Mutational analysis of an antibody Fv against a Roseivivax PepSY domain-containing protein

The target is a PepSY domain-containing protein from Roseivivax, and the sequence used may be one domain of it.

Target sequence: MTRSALAALLAALCPVPASAQQDASRPETGRADIVRIMDVLAGIRCEIAPDDIEPTRSGYALHDVLCPDGRYEIVLDDSLQITDRRRQ

Starting Fv: VH: QVQLQQSGAELVKPGASVKISCKASGYTFTDYNLNWVKQRPGKGLEWIGQIKPHNGKTNYNGKFKGKATLTADKSSSTAYMQFSSLTSEDSAVYFCARGVRPLFPGGSYWGQGTTLTVSS VL: DIQMTQTTSSLSASLGDRVSISCRASQDVLKFLNWYQQKPDGTVKLLIHYATRLQSGVPSRFSGSGFGTDYSLTITNLEQEDIATYFCQQSLSRPYTFGAGTKLEIK

Here is the predicted structure of the unmutated complex.
Amino acid sequence: MTRSALAALLAALCPVPASAQQDASRPETGRADIVRIMDVLAGIRCEIAPDDIEPTRSGYALHDVLCPDGRYEIVLDDSLQITDRRRQ
Amino acid sequence: QVQLQQSGAELVKPGASVKISCKASGYTFTDYNLNWVKQRPGKGLEWIGQIKPHNGKTNYNGKFKGKATLTADKSSSTAYMQFSSLTSEDSAVYFCARGVRPLFPGGSYWGQGTTLTVSS
Amino acid sequence: DIQMTQTTSSLSASLGDRVSISCRASQDVLKFLNWYQQKPDGTVKLLIHYATRLQSGVPSRFSGSGFGTDYSLTITNLEQEDIATYFCQQSLSRPYTFGAGTKLEIK
Repeated sequence: MTRSALAALLAALCPVPASAQQDASRPETGRADIVRIMDVLAGIRCEIAPDDIEPTRSGYALHDVLCPDGRYEIVLDDSLQITDRRRQ
Repeated sequence: QVQLQQSGAELVKPGASVKISCKASGYTFTDYNLNWVKQRPGKGLEWIGQIKPHNGKTNYNGKFKGKATLTADKSSSTAYMQFSSLTSEDSAVYFCARGVRPLFPGGSYWGQGTTLTVSS
Repeated sequence: DIQMTQTTSSLSASLGDRVSISCRASQDVLKFLNWYQQKPDGTVKLLIHYATRLQSGVPSRFSGSGFGTDYSLTITNLEQEDIATYFCQQSLSRPYTFGAGTKLEIK
């Protein structure tokens, strides 16, 4: 496996080739991340319908996030950190 | 206090169109999505689609795409479902229902149902 | 589409009994699973959402359980008012499909 054998040393210090070598937009990886994304949002008392999670090349676009003070558009990076938050 | 009041029963002929209303009260209309559900006698429940009242965005069950059209009027807190080209297969009770919010279980509330009969 | 299967179409029990109604999804629904009660007069009410969370105003003798593809609604201490048809629904992926329902009768 070229992804893990060669990348073990360099991927730990550089952007991991595994991320660069895969189709990050595929829905299957999005299902595993649904629960993690829901947990991130719950930490700030917000929720999202699973179908409103859009995988992107650099993370996720979260549409129509429901928070106590309104609806938001939120952007997550691939480490699930919030990088943008816009009130609708 | 939360109430979804639907328009009354409809008796129509094949090929006609009909528009069913669902008036919401007791909550902020734009804070919840609205779903529409079909129930034929002896059949279970079928999800038709949903509308997001704050921006009018819709999602449809593919079985109802081209048959049903969902709209919402924020100023009157009323959602609508319009059917076109009606057939006897469209005879059913139709419900509107406020969407479930998993973290904030303030509740899903259903309208009383609207009976649609399509008869020659 | 995710198929929801309620294999028991009708169930008969006595007042005070404990019953369980099963619901199986054709794929993992990640606990995005609701339970509804439809009374004989046609009115519909949410009982349980997110597999286990009791809706406000629903008696505590109702409970939900399960994960993955297998879910259950349990009713303890059956009362006459529990005569109804019970539906499960998945809310993970559109279209949000329902099971065919399980009719509960009190003998």

Residues are numbered sequentially along each chain, not by an antibody scheme. The site on the target combines nonpolar residues (Ile34, Met38, Ala42, Pro50, Leu66) with acidic ones (Glu47, Asp51, Asp52, Asp64) and the basic Arg31 and Arg71. All structures and binding effects described here are model predictions, and experiments might show otherwise. Each trial mutates the best design so far, called the template, and is judged against it.

1. Heavy Asn33→Asp replaces a CDR-H1 residue that hydrogen-bonds to target Arg71. Introducing it leaves predicted affinity about unchanged. The aspartate loses that bond and lies near the like charge of target Asp64, and the contacts do not explain why this is tolerated.

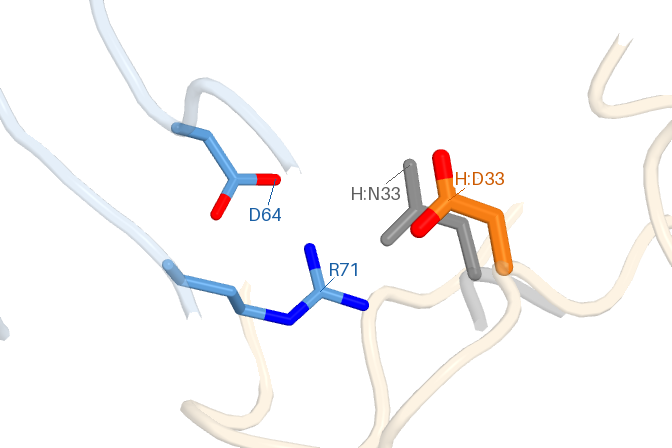
Heavy Asn33→Asp with target Asp64 and Arg71, showing the old side chain in gray, the new one in orange and target residues in blue. These views use one predicted model apiece and draw its polar contacts as dashes; only those that persist from model to model count as bonds in the text.

2. Light Leu30→Thr alters a CDR-L1 residue resting against target Ile34. In silico, it should make little difference to affinity. Threonine contacts target Arg31 instead, so one contact may compensate for the other.

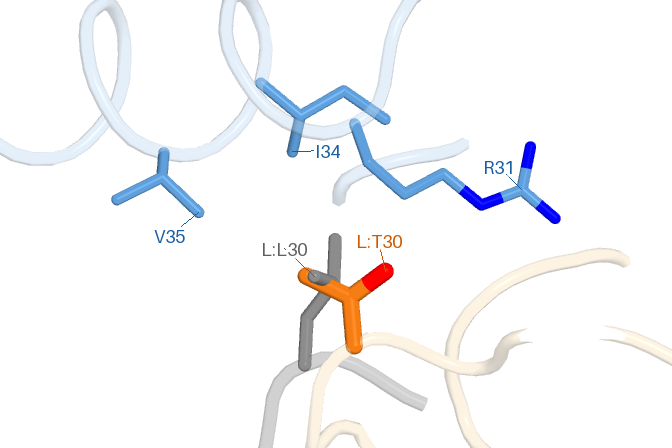
Light Leu30→Thr with target Arg31, Ile34 and Val35.

3. Light Leu92→Val shortens a CDR-L3 side chain lying against target Pro50. When this mutation is made, predicted binding holds roughly steady. Valine still reaches Pro50, suggesting that a smaller aliphatic group suffices.

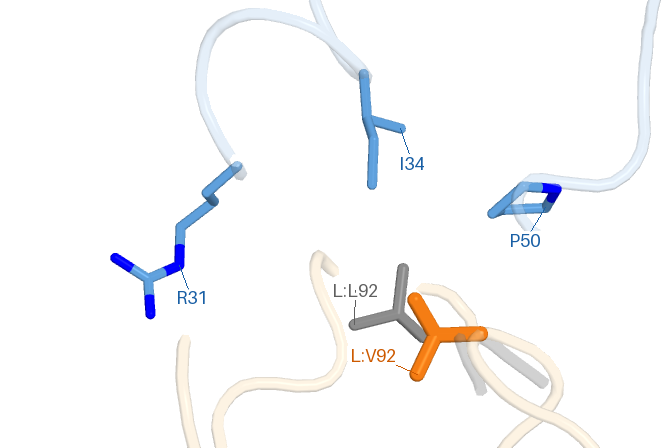
Light Leu92→Val with target Arg31, Ile34 and Pro50.

4. Heavy Asn33→Leu puts a nonpolar group in place of the amide bonded to target Arg71. What it produces is essentially unaltered predicted binding. Leucine finds no lasting contact, and the pose shifts. Heavy Pro102 and Leu103 gain packing against target Leu66, and Leu103 also against Asp64, perhaps offsetting contacts lost by heavy His54, Arg101 and Leu103 itself.

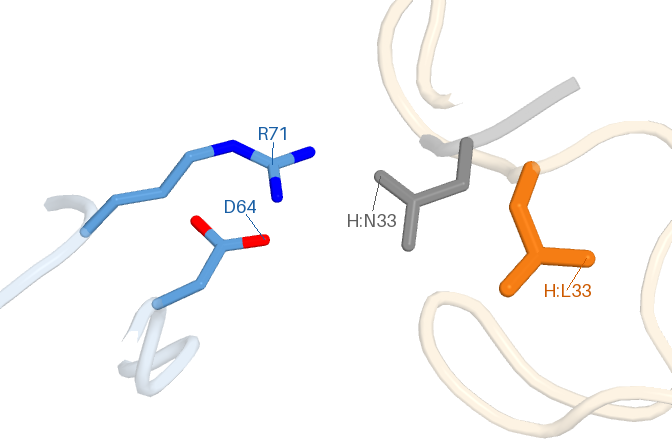
Heavy Asn33→Leu with target Asp64 and Arg71.

5. Light Tyr96→Val removes a CDR-L3 ring that only grazes target Asp51. The mutant is predicted to engage the target less tightly than the template does. Valine has no stable target contact, and three interactions disappear: the bond from heavy Asn33 to target Arg71, the packing of light Leu92 against target Pro50, and the backbone bond of light Arg94 to target Asp51. The tyrosine probably supports the surrounding loops.

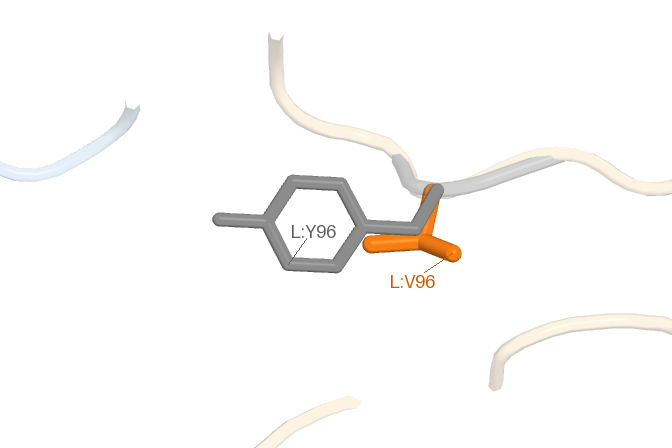
Light Tyr96→Val, with the old binder superposed on the new pose.

6. Heavy Asp31→Asn neutralizes a CDR-H1 residue in marginal contact with target Leu66 and Arg71. Given this mutation, the Fv is expected to bind much as before. Asparagine merely brushes Arg71, so the charge seems to matter little.

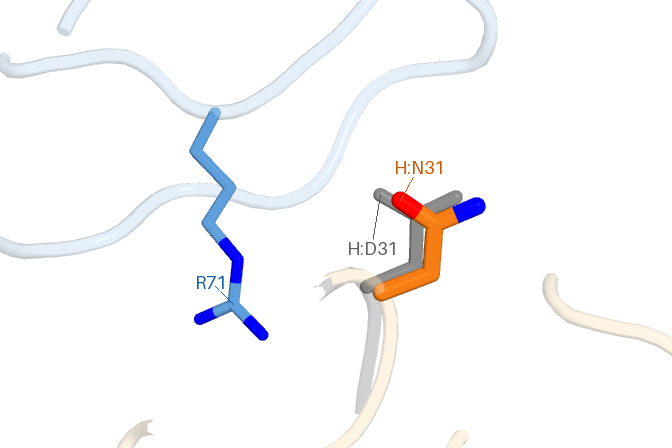
Heavy Asp31→Asn with target Arg71.

7. Light Ser93→Asn enlarges a CDR-L3 residue that scarcely reaches target Asp51. Its introduction leaves computed affinity about the same. Asparagine gains a hydrogen bond to Asp51, which may only repay the cost of displacing water.

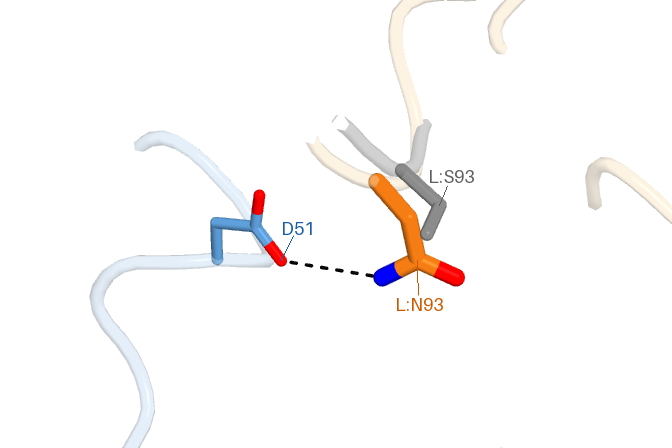
Light Ser93→Asn with target Asp51.

8. Heavy Phe104→Asn removes a CDR-H3 ring lying against target Glu47. In silico, affinity should hardly change. Asparagine makes no persistent contact, and heavy His54 loses its hydrogen bond to target Asp64. The ring apparently contributes little in this template.

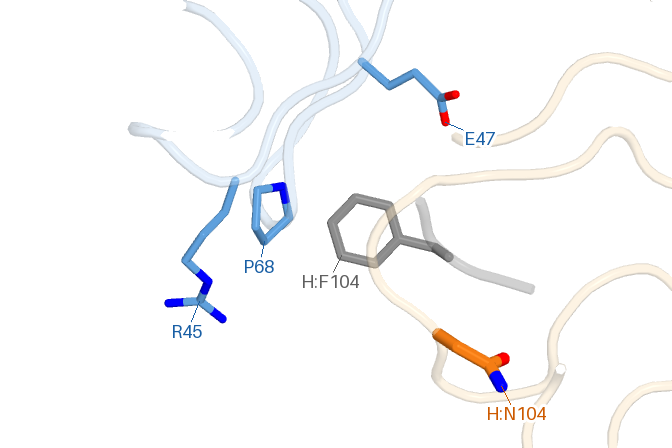
Heavy Phe104→Asn with target Arg45, Glu47 and Pro68.

9. Heavy Pro102→Leu changes a CDR-H3 residue in faint contact with target Glu47. With this mutation, predicted binding goes up, and the mutant becomes the template. Leu102 forms a backbone hydrogen bond to Glu47. Proline lacks an amide hydrogen and restricts the main chain, so the gain plausibly owes more to the freed backbone than to the leucine side chain.

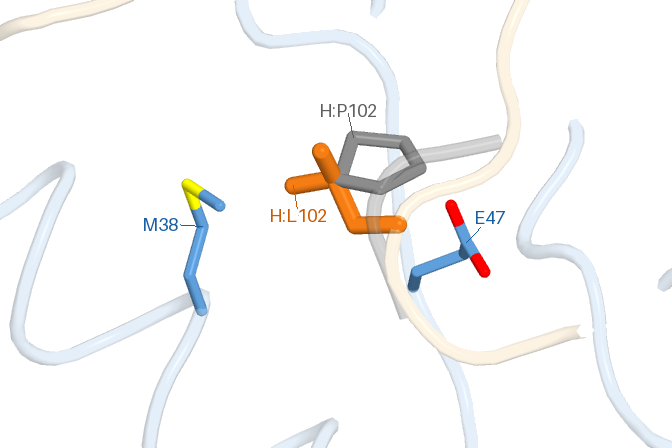
Heavy Pro102→Leu with target Met38 and Glu47.

10. Heavy Asn33→Asp, now alongside heavy Leu102, again replaces a hydrogen-bonding partner of target Arg71. The result is nearly unaltered modelled binding. Aspartate once more sits near target Asp64 without the Arg71 bond, which appears dispensable in all the variants tried here.

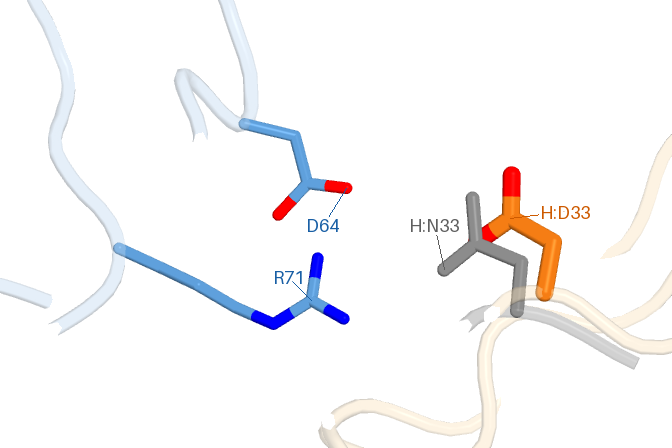
Heavy Asn33→Asp with target Asp64 and Arg71.

11. Heavy Phe104→Pro replaces a ring that now only skims target Glu47. The mutant is predicted to bind about as tightly as the template. Proline holds no regular contact, but heavy Leu102 gains packing against Glu47, possibly covering any small loss.

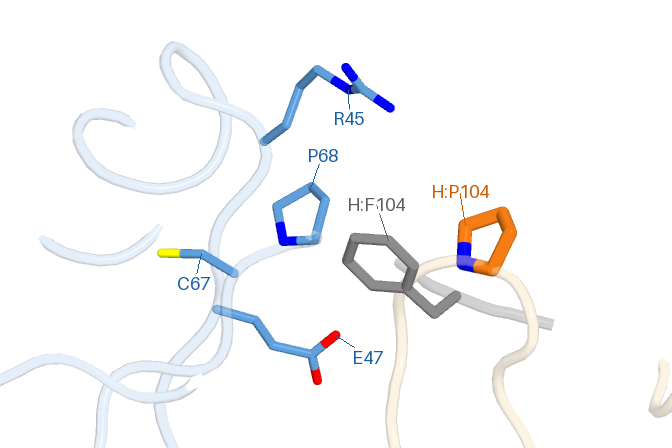
Heavy Phe104→Pro with target Arg45, Glu47, Cys67 and Pro68.

12. Light Asp28→Ile removes a CDR-L1 acid that leans against target Arg31. So modified, the Fv is expected to bind about equally well. Isoleucine makes a backbone hydrogen bond to Arg31, suggesting that the carboxylate is unnecessary. Elsewhere, heavy Phe104 gains packing against target Glu47, and heavy Asn33 loses its bond to target Arg71.

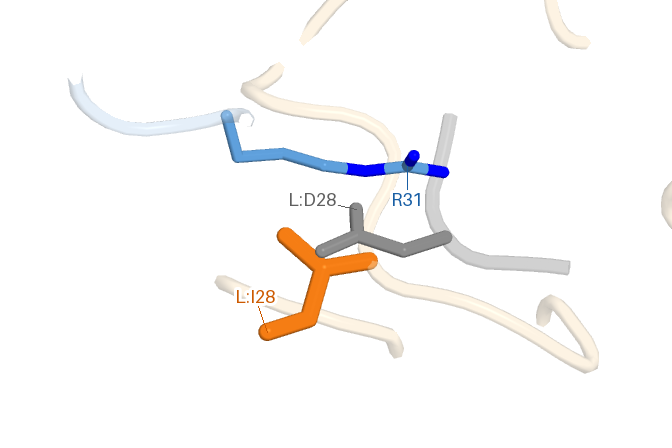
Light Asp28→Ile with target Arg31.

13. Light Arg94→Lys exchanges a CDR-L3 residue that forms salt bridges with target Asp51 and Asp52. Introducing it leaves predicted affinity largely unchanged. Lysine keeps the salt bridge, packing and backbone hydrogen bond at Asp51 but gives up the Asp52 bridge, implying that one long cation engaging Asp51 is enough here.

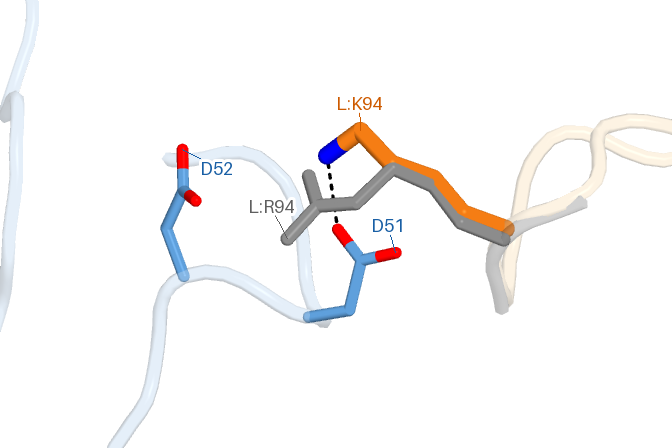
Light Arg94→Lys with target Asp51 and Asp52.

14. Heavy Asp31→Asn revisits the residue at the fringe of target Leu66 and Arg71. In silico, it should leave affinity about where it is. Asparagine adds glancing contacts with target Pro68 and Gly70, and heavy Tyr32 gains a backbone hydrogen bond to target Arg71. These may be too peripheral to matter.

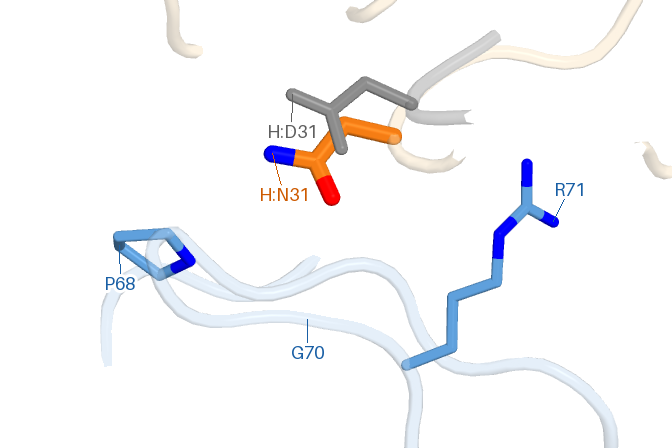
Heavy Asp31→Asn with target Pro68, Gly70 and Arg71.

15. Heavy Arg101→Trp replaces a CDR-H3 residue that lies against target Glu47 and Leu66 and forms a salt bridge with the former. When it is made, predicted binding rises, and the mutation joins Leu102 in the template. Tryptophan covers target Glu47, Ile48 and Leu66. Heavy His54, Asn55 and Lys57 gain contacts with target Asp64, while His54 loses its bond to target Arg71 and heavy Leu103 its packing against target Arg45 and Cys46. The broad indole probably suits this partly nonpolar patch better than a charge does, and the new CDR-H2 contacts may also help.

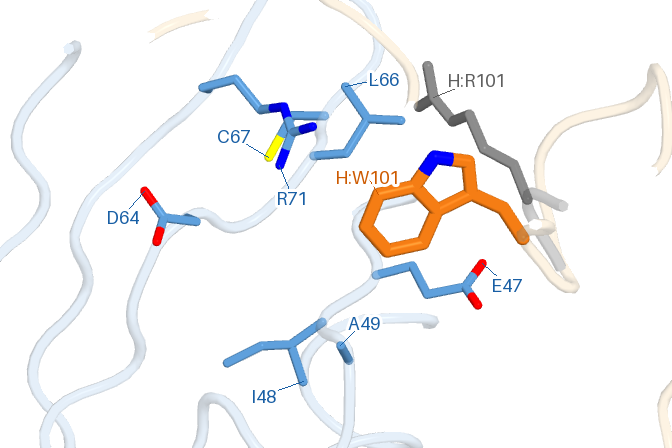
Heavy Arg101→Trp with target residues including Glu47, Ile48, Asp64 and Leu66.

16. Heavy Phe104→Asn removes a ring that, in this template, contacts target Glu47, Leu66, Cys67 and Pro68. What it produces is weaker predicted binding. Asparagine hydrogen-bonds to Glu47 through backbone and side chain and still meets Leu66, but no longer covers Cys67 or Pro68. Heavy Lys57 loses its salt bridge to target Asp64, and heavy Leu102 its packing against Glu47. Since the same mutation is neutral in trial 8, the ring seems to matter once the remodelled loop seats it on a wider surface.

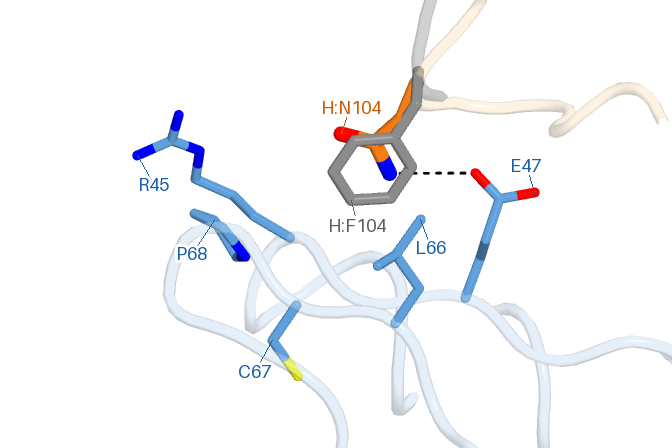
Heavy Phe104→Asn with target Arg45, Glu47, Leu66, Cys67 and Pro68.

17. Light Arg94→Asn shortens and neutralizes the residue that pairs with target Asp51 and Asp52 and also packs against and hydrogen-bonds to Asp51. The mutant is predicted to engage the target far less tightly than the template does. Asparagine hardly reaches Asp51, and heavy CDR-H2 loses bonds to target Asp64 and Gln88. Given the earlier tolerance of lysine, a long, positive side chain here probably anchors the wider interface.

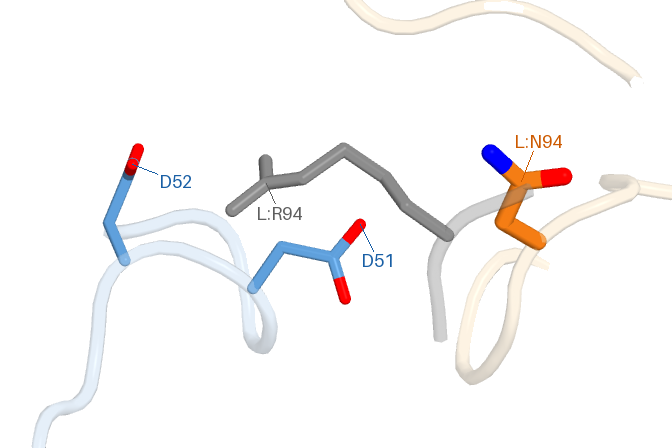
Light Arg94→Asn with target Asp51 and Asp52.

The best design overall carries heavy Pro102→Leu/Arg101→Trp. It is predicted to bind far better than the starting Fv, and its interface is modelled with confidence.

Final Fv: VH: QVQLQQSGAELVKPGASVKISCKASGYTFTDYNLNWVKQRPGKGLEWIGQIKPHNGKTNYNGKFKGKATLTADKSSSTAYMQFSSLTSEDSAVYFCARGVWLLFPGGSYWGQGTTLTVSS VL: DIQMTQTTSSLSASLGDRVSISCRASQDVLKFLNWYQQKPDGTVKLLIHYATRLQSGVPSRFSGSGFGTDYSLTITNLEQEDIATYFCQQSLSRPYTFGAGTKLEIK

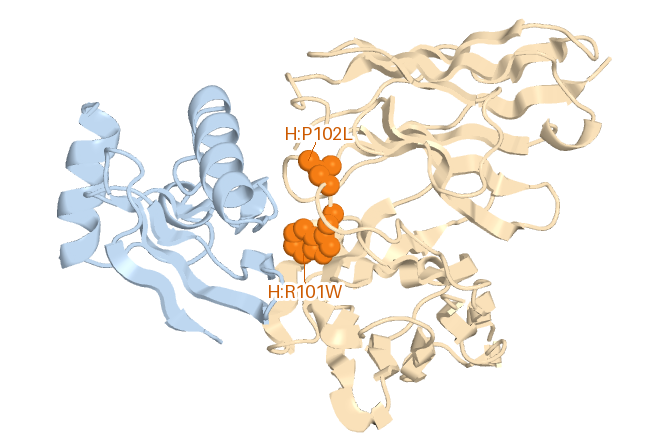
The final complex, with the target in pale blue, the Fv in pale orange and the side chains that differ from the start as orange spheres.

Against this target, the predictions favor a nonpolar CDR-H3 spread over Glu47, Ile48 and Leu66 to Pro68. This means tryptophan at heavy 101, a residue such as leucine whose backbone can bond to Glu47 at heavy 102, and, with those in place, phenylalanine at heavy 104. They also favor a long cation at light 94, facing target Asp51. Heavy Lys52, His54, Asn55 and Lys57 surround target Asp64, heavy Leu103 meets target Ala42 and Glu47, and light Phe32 covers target Met38 and Pro50, although no trial tests these positions.

The substitutions tried at heavy 31 and 33 and light 28, 30, 92 and 93 make little predicted difference, even when they add a hydrogen bond. The predictions disfavor a short neutral residue at light 94, a small polar one at heavy 104 in the remodelled loop, and trading light Tyr96 for a small side chain such as valine, despite its slight contact with the target.